The target was shikimate kinase from Alphaproteobacteria.

Target sequence: MIVETLDQRDSKGLRVDREDLRAALGQRAIVLVGMMGSGKSAVGRKLATRLGLPFVDADTEIETAAGMSIPEIFAQRGESEFRDGERRVIGRILTTRAPLVLATGGGAYMNAETRERIAQLGISVWLKAEPEVLMRRVRKRSNRPLLQTADPDATLRRMLTEREPVYALADLTLISRDDPLDVVVEDVVVALGQHLRPPPSGSQESCGSQKSCGSQES

Starting minibinder sequence: MLEDFKLTKEERELIKKFVEDYEELMKEFSEDEKEDRLLFLPLYLHMAKEIAEKLFKKHGKSEEEFKEYLENNGGYDIFMKLKGMLKK

Predicted starting complex, target first:
Amino acid sequence: MIVETLDQRDSKGLRVDREDLRAALGQRAIVLVGMMGSGKSAVGRKLATRLGLPFVDADTEIETAAGMSIPEIFAQRGESEFRDGERRVIGRILTTRAPLVLATGGGAYMNAETRERIAQLGISVWLKAEPEVLMRRVRKRSNRPLLQTADPDATLRRMLTEREPVYALADLTLISRDDPLDVVVEDVVVALGQHLRPPPSGSQESCGSQKSCGSQES
Amino acid sequence: MLEDFKLTKEERELIKKFVEDYEELMKEFSEDEKEDRLLFLPLYLHMAKEIAEKLFKKHGKSEEEFKEYLENNGGYDIFMKLKGMLKK
């Protein structure tokens, strides 16, 4: 009789106790990374509610601190100033407001110092949208005359090719395929539970007993 | 370097349409469409880099020269230079 698998919190149909998850999380942030359009804010808000944690959207915090929208920041201060402010705002949130769920802008994780801070102070979750989901959103808005002379699908695929190796450095990867929001949130909860549980005492079987999600290499 | 290139009439028209489309699109997004705005901003800035790459190639610059240029010029910097070239 095999009974050693009874207490896994990563199975469908088994609950993940939010109090146990929060205790294992400690003072760390849960940080959502990935391309814009992957649902980071929507997933993040529901995840925060599900876990009883605060939710912060880094782009909103940046806009509040600047008193203007991100496109206006680019126009008035330049891209380099935006990236410096983004790094500083995220760093401040991680050091002063954890534990929380933090959604980040699509470019934030590209900064190496920001990745190091997230690795030290949180758990990163890559919400990987399938390319077709993102392209569908672009195509709905891309019937303008200029877009007849550019290939935004090809551009988006090149952006993904450039960014995915860096997003893959996240602790966890969750693929979104137009799943209902609640399904994605529960998948994240299950993945967090697996990531935060110590391995069971015993043999070194190939069961998911440790951090089996995304690579942490720099 | 980019701003020193002489544009053909066709290139000038392409860049003009690109700049106008960007500026019109950014004005059309409502507050409820913030996620779409933040998807399209980086998409357009990447397209600006691609336009600049084509111009570098047409003016005899190597891939390595363009990669070096990108180390000091982000997508928005390039967008603004392209826009400025229209005022000449």

Every structure and outcome below was a computational prediction of the interface, and none was measured in a laboratory.

## Round 1

The mutation p.Leu38Asn was predicted to render the binder more potent than the starting design. In binder helix 2, Leu38 had rested against target Asp59 and Ile70, whereas Asn38 hydrogen-bonded to Asp59. A polar amide probably suited this carboxylate better than a hydrocarbon did. The variant became the working design.

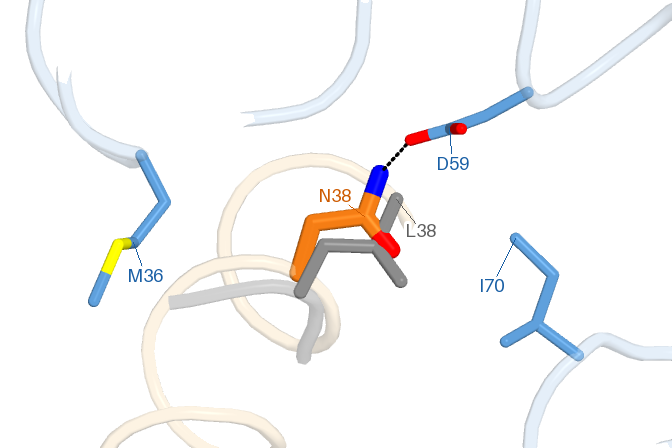
Binder p.Leu38Asn near target Met36, Asp59 and Ile70, with the old side chain gray, the new one orange and target residues blue. These views use one predicted model apiece and draw its polar contacts as dashes; only those that persist from model to model count as bonds in the text.

## Round 2

For p.Lys17His/p.Glu35Arg, predicted affinity was weaker than for the working design, and both were dropped. Binder Lys17, in helix 1, had no lasting contact, and histidine only grazed target Thr149. Binder Glu35 had lain near target Ser41 and Arg137, while Arg35 approached target Arg45. Repulsion between the arginines was a plausible cause, although neither mutation was tested alone.

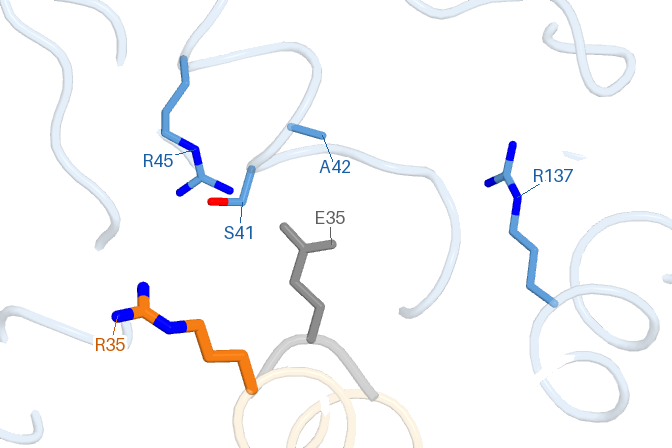
Binder p.Glu35Arg near target Ser41, Arg45 and Arg137.

## Round 3

The modelled complex bearing p.Phe40Leu was about as tight as that of the working design, so Phe40 stayed. Its ring had reached from helix 2 to target Val138, Arg141 and Leu147, while leucine retained only Arg141. A salt bridge gained elsewhere, from binder Asp21 to target Arg144, may have compensated, though binder Asp36 lost its bridge to target Arg137.

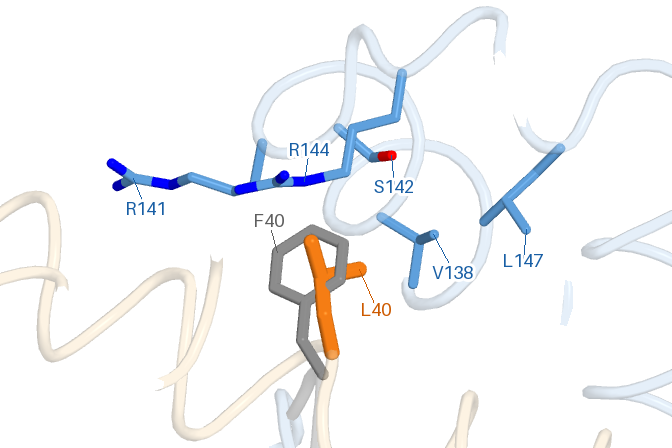
Binder p.Phe40Leu near target Val138, Arg141 and Leu147.

## Round 4

In the prediction, p.Leu45Trp appeared to impair binding and was discarded. Both side chains lay against target Phe74 from binder helix 2, so the larger ring found no new partner. The contacts did not explain the decline.

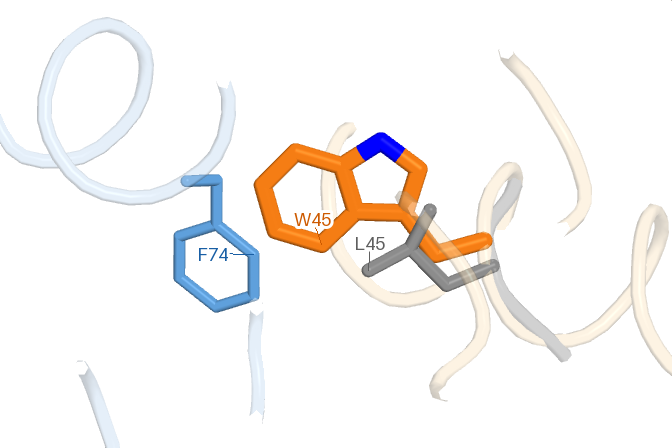
Binder p.Leu45Trp beside target Phe74.

## Round 5

Taken on its own, p.Gly74Ser was computed to be roughly binding-neutral and was not retained. Binder Gly74, in the loop before helix 4, had only brushed target Glu79, while serine leaned against it and formed a hydrogen bond. That bond may have been worth little more than the bonds to water it replaced.

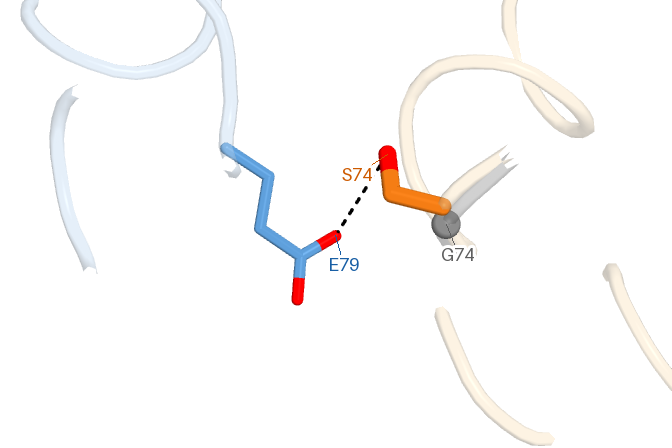
Binder p.Gly74Ser beside target Glu79.

## Round 6

With p.Asp36Glu, the predicted complex seemed about as tightly bound as the working design, which kept Asp36. Near the start of helix 2, the aspartate had formed salt bridges with target Arg137 and Arg141. Glutamate held only Arg141, but binder Asp21 and Glu28 gained bridges to target Arg144 and Arg141, respectively. The charge pairing appeared to have been redistributed without net benefit.

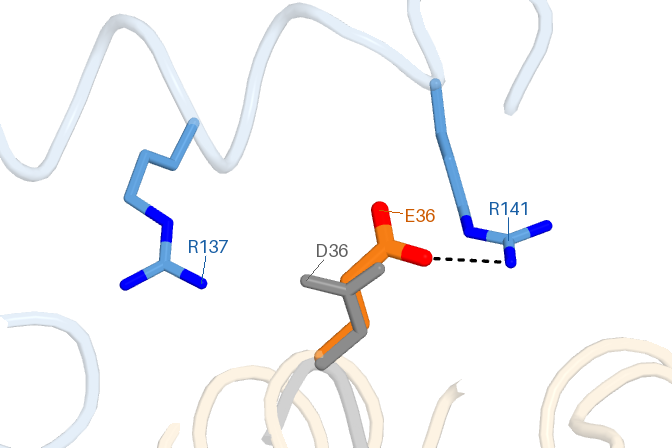
Binder p.Asp36Glu near target Arg137 and Arg141.

## Round 7

The mutation p.Lys17Arg left the binder's expected potency essentially unchanged and was set aside. Neither side chain engaged the target consistently, as might be expected of a peripheral position. Nearby, binder Asp21 gained a salt bridge and a backbone hydrogen bond with target Arg144, to no evident advantage.

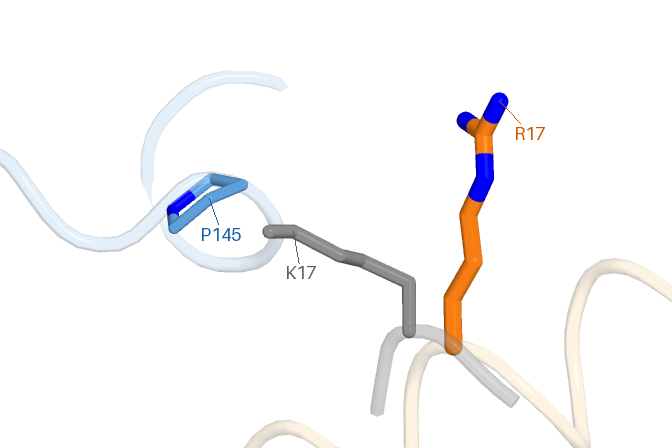
Binder p.Lys17Arg with target Pro145.

## Round 8

For p.His46Phe/p.Phe79Met, predicted affinity improved, and both entered the working design. In helix 2, His46 had contacted target Thr155, Met159 and Glu162, and phenylalanine kept these while adding Arg158. Binder position 79, in helix 4, had no persistent target contact before or after. A nonpolar ring may have better covered the methionine and the aliphatic parts of its neighbours, but the two contributions were not separated.

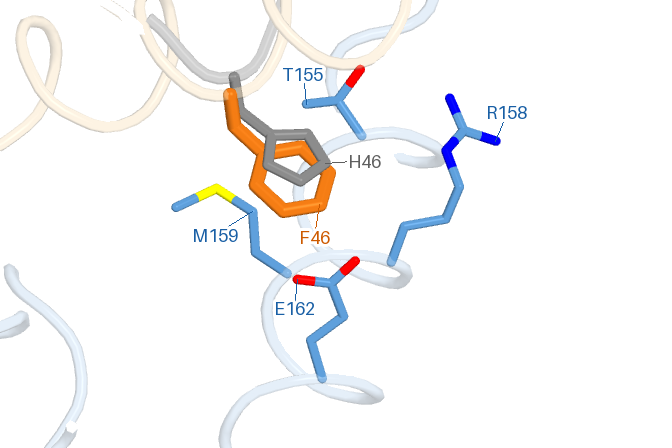
Binder p.His46Phe near target Thr155, Arg158, Met159 and Glu162.

## Round 9

The complex bearing p.Leu25Tyr was predicted to be looser than that of the working design, so Leu25 remained. Both residues rested against target Arg144 from helix 1. Binder Glu24 lost its salt bridge to that arginine, and binder Lys34 switched from target Glu63 to Asp57. These indirect shifts may have mattered more than the ring itself.

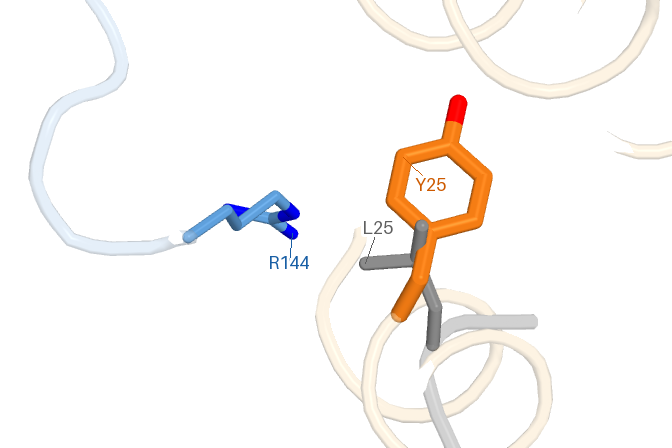
Binder p.Leu25Tyr beside target Arg144.

## Round 10

The helix 2 pair p.Leu43Met/p.Leu45Met appeared to impair modelled binding and was not carried forward. Binder Leu43 had touched target Thr155, whereas methionine reached Pro152 and Leu156 instead. Position 45 stayed against target Phe74, and binder Glu50 ceased to rest on Thr155. Poorer coverage of that threonine or greater side-chain flexibility could have contributed, but neither mutation could be singled out.

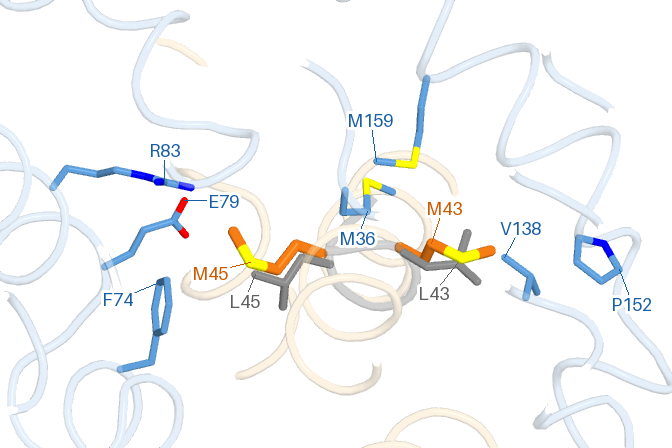
Binder p.Leu43Met/p.Leu45Met amid target residues including Phe74, Val138, Pro152 and Met159.

## Round 11

Taken on its own, p.Glu50Trp was predicted to disfavor binding and was rejected. Binder Glu50, in helix 2, had hydrogen-bonded to target Thr155 and formed a salt bridge with Arg158. Tryptophan merely lay against target Ala154 and Thr155, which apparently did not make up for the lost polar interactions.

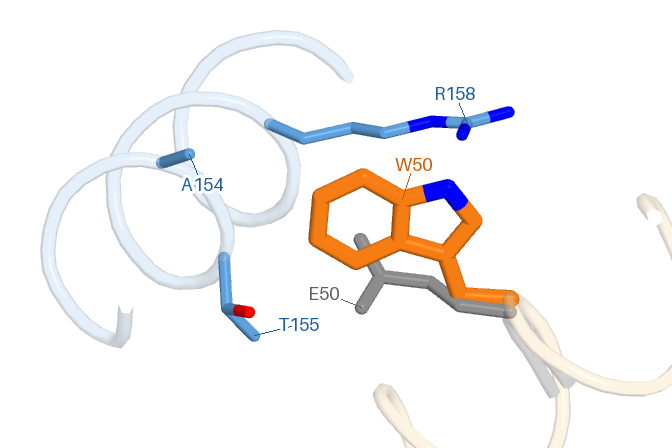
Binder p.Glu50Trp near target Ala154, Thr155 and Arg158.

## Round 12

With p.Met26Phe/p.Leu41Ala, the predicted complex seemed far more loosely bound, and the working design was kept. Phe26, in binder helix 1, contacted target Pro71 as methionine had. In helix 2, alanine lost the light contact of Leu41 with target Ile70 and Pro71. Salt bridges from binder Asp21 and Glu28 to target Arg144, and from binder Glu33 to target Arg141, also disappeared. This suggested a wider disturbance of the fit, attributable to either mutation or both.

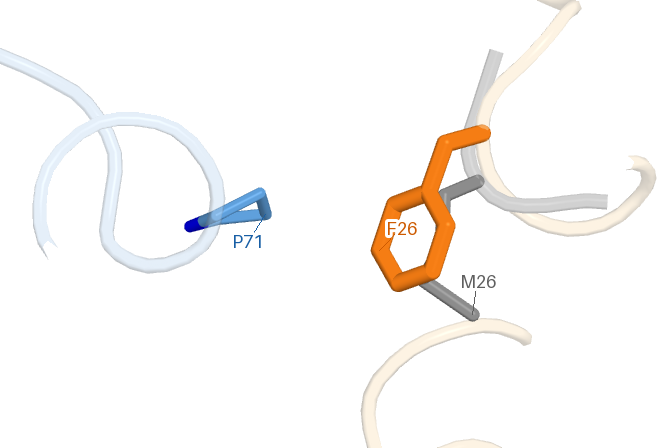
Binder p.Met26Phe beside target Pro71.

## Round 13

The mutation p.Pro42Gly was expected to make the binder more potent and joined the working design. Within helix 2, Pro42 had pressed against target Met36, whereas glycine only skimmed Met36 and Met159. Binder Glu35 now lay against target Gly37 and hydrogen-bonded to the backbone of Gly37 and Ser38, although binder Asp36 lost target Arg141. Removing the rigid proline may have let the helix settle toward this target loop.

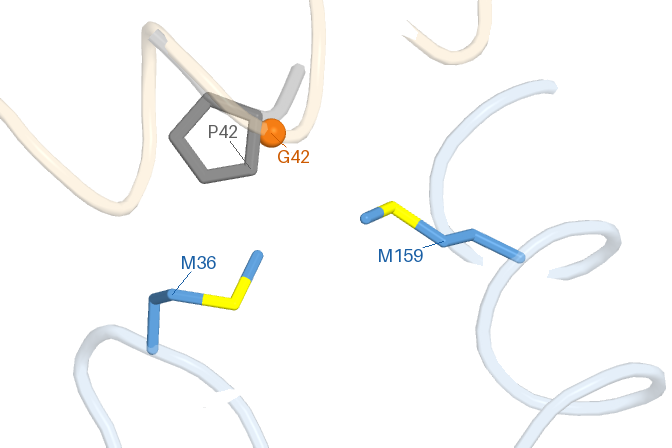
Binder p.Pro42Gly near target Met36 and Met159.

## Round 14

For p.Leu25Tyr, now tested alongside Gly42, predicted affinity stayed about the same, and leucine was retained. Tyrosine again took over the contact with target Arg144, while binder Asp36 regained a salt bridge to target Arg141. The penalty seen in round 9 therefore seemed to depend on context, though the ring helped in neither setting.

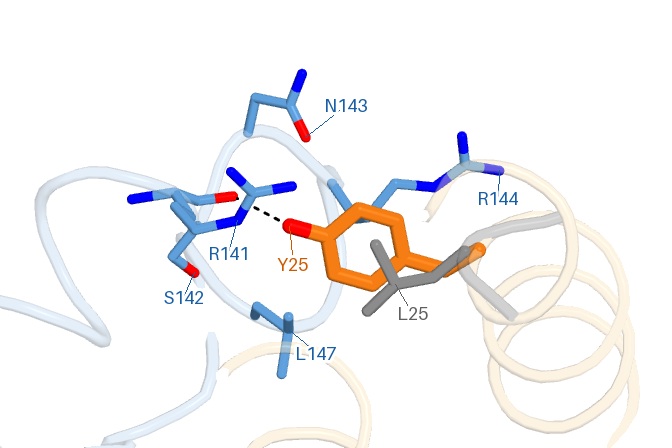
Binder p.Leu25Tyr near target Arg141, Arg144 and Leu147.

## Round 15

The modelled complex bearing p.Leu39Lys was looser than that of the working design, and the mutation was dropped. Like leucine, lysine extended from helix 2 to target Met36 and Val138, but it brought a charge to these nonpolar partners. Binder Glu35 also left the backbone of target Gly37 and Ser38, bonding to Ser41 and nearing the similarly charged Asp57. Either effect could have been responsible.

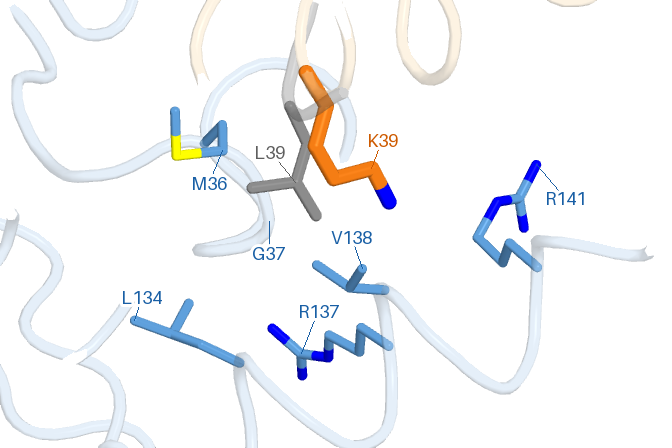
Binder p.Leu39Lys near target Met36, Gly37, Arg137 and Val138.

## Final design and target preferences

The best design came from round 13 and carried p.Leu38Asn/p.Pro42Gly/p.His46Phe/p.Phe79Met. Its interface was modelled with confidence, and it was predicted to bind far better than the starting design.

Final sequence: MLEDFKLTKEERELIKKFVEDYEELMKEFSEDEKEDRNLFLGLYLFMAKEIAEKLFKKHGKSEEEFKEYLENNGGYDIMMKLKGMLKK

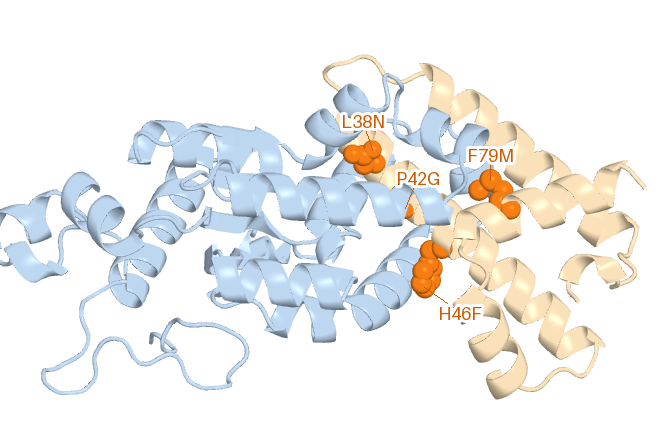
The final complex, with the target pale blue, the binder pale orange and side chains differing from the start as orange spheres.

Binder helix 2 carried most of the interface. The predictions favored an amide at position 38 facing target Asp59, glycine over proline at 42, and an acid at 50 for target Arg158. They were also consistent with keeping Glu35 for target Arg137 and the Gly37–Gly39 backbone. Among nonpolar contacts, they favored leucine at binder 39 against target Met36 and Val138, and at binder 45 against target Phe74. Support for binder Phe46 and Leu43 near target Thr155, and for Met26 and Leu41 near target Pro71 and Phe74, came only from paired mutations.

Around this core, binder Glu28, Glu33 and Asp36 paired with target Arg144, Arg141 and Arg137, respectively, and binder Lys34 and Arg37 with target Glu63. The predictions argued against positive charge at binder 39 and probably 35, and against tryptophan at 45 or 50. Added bulk that displaced a polar partner or found no new one was not rewarded.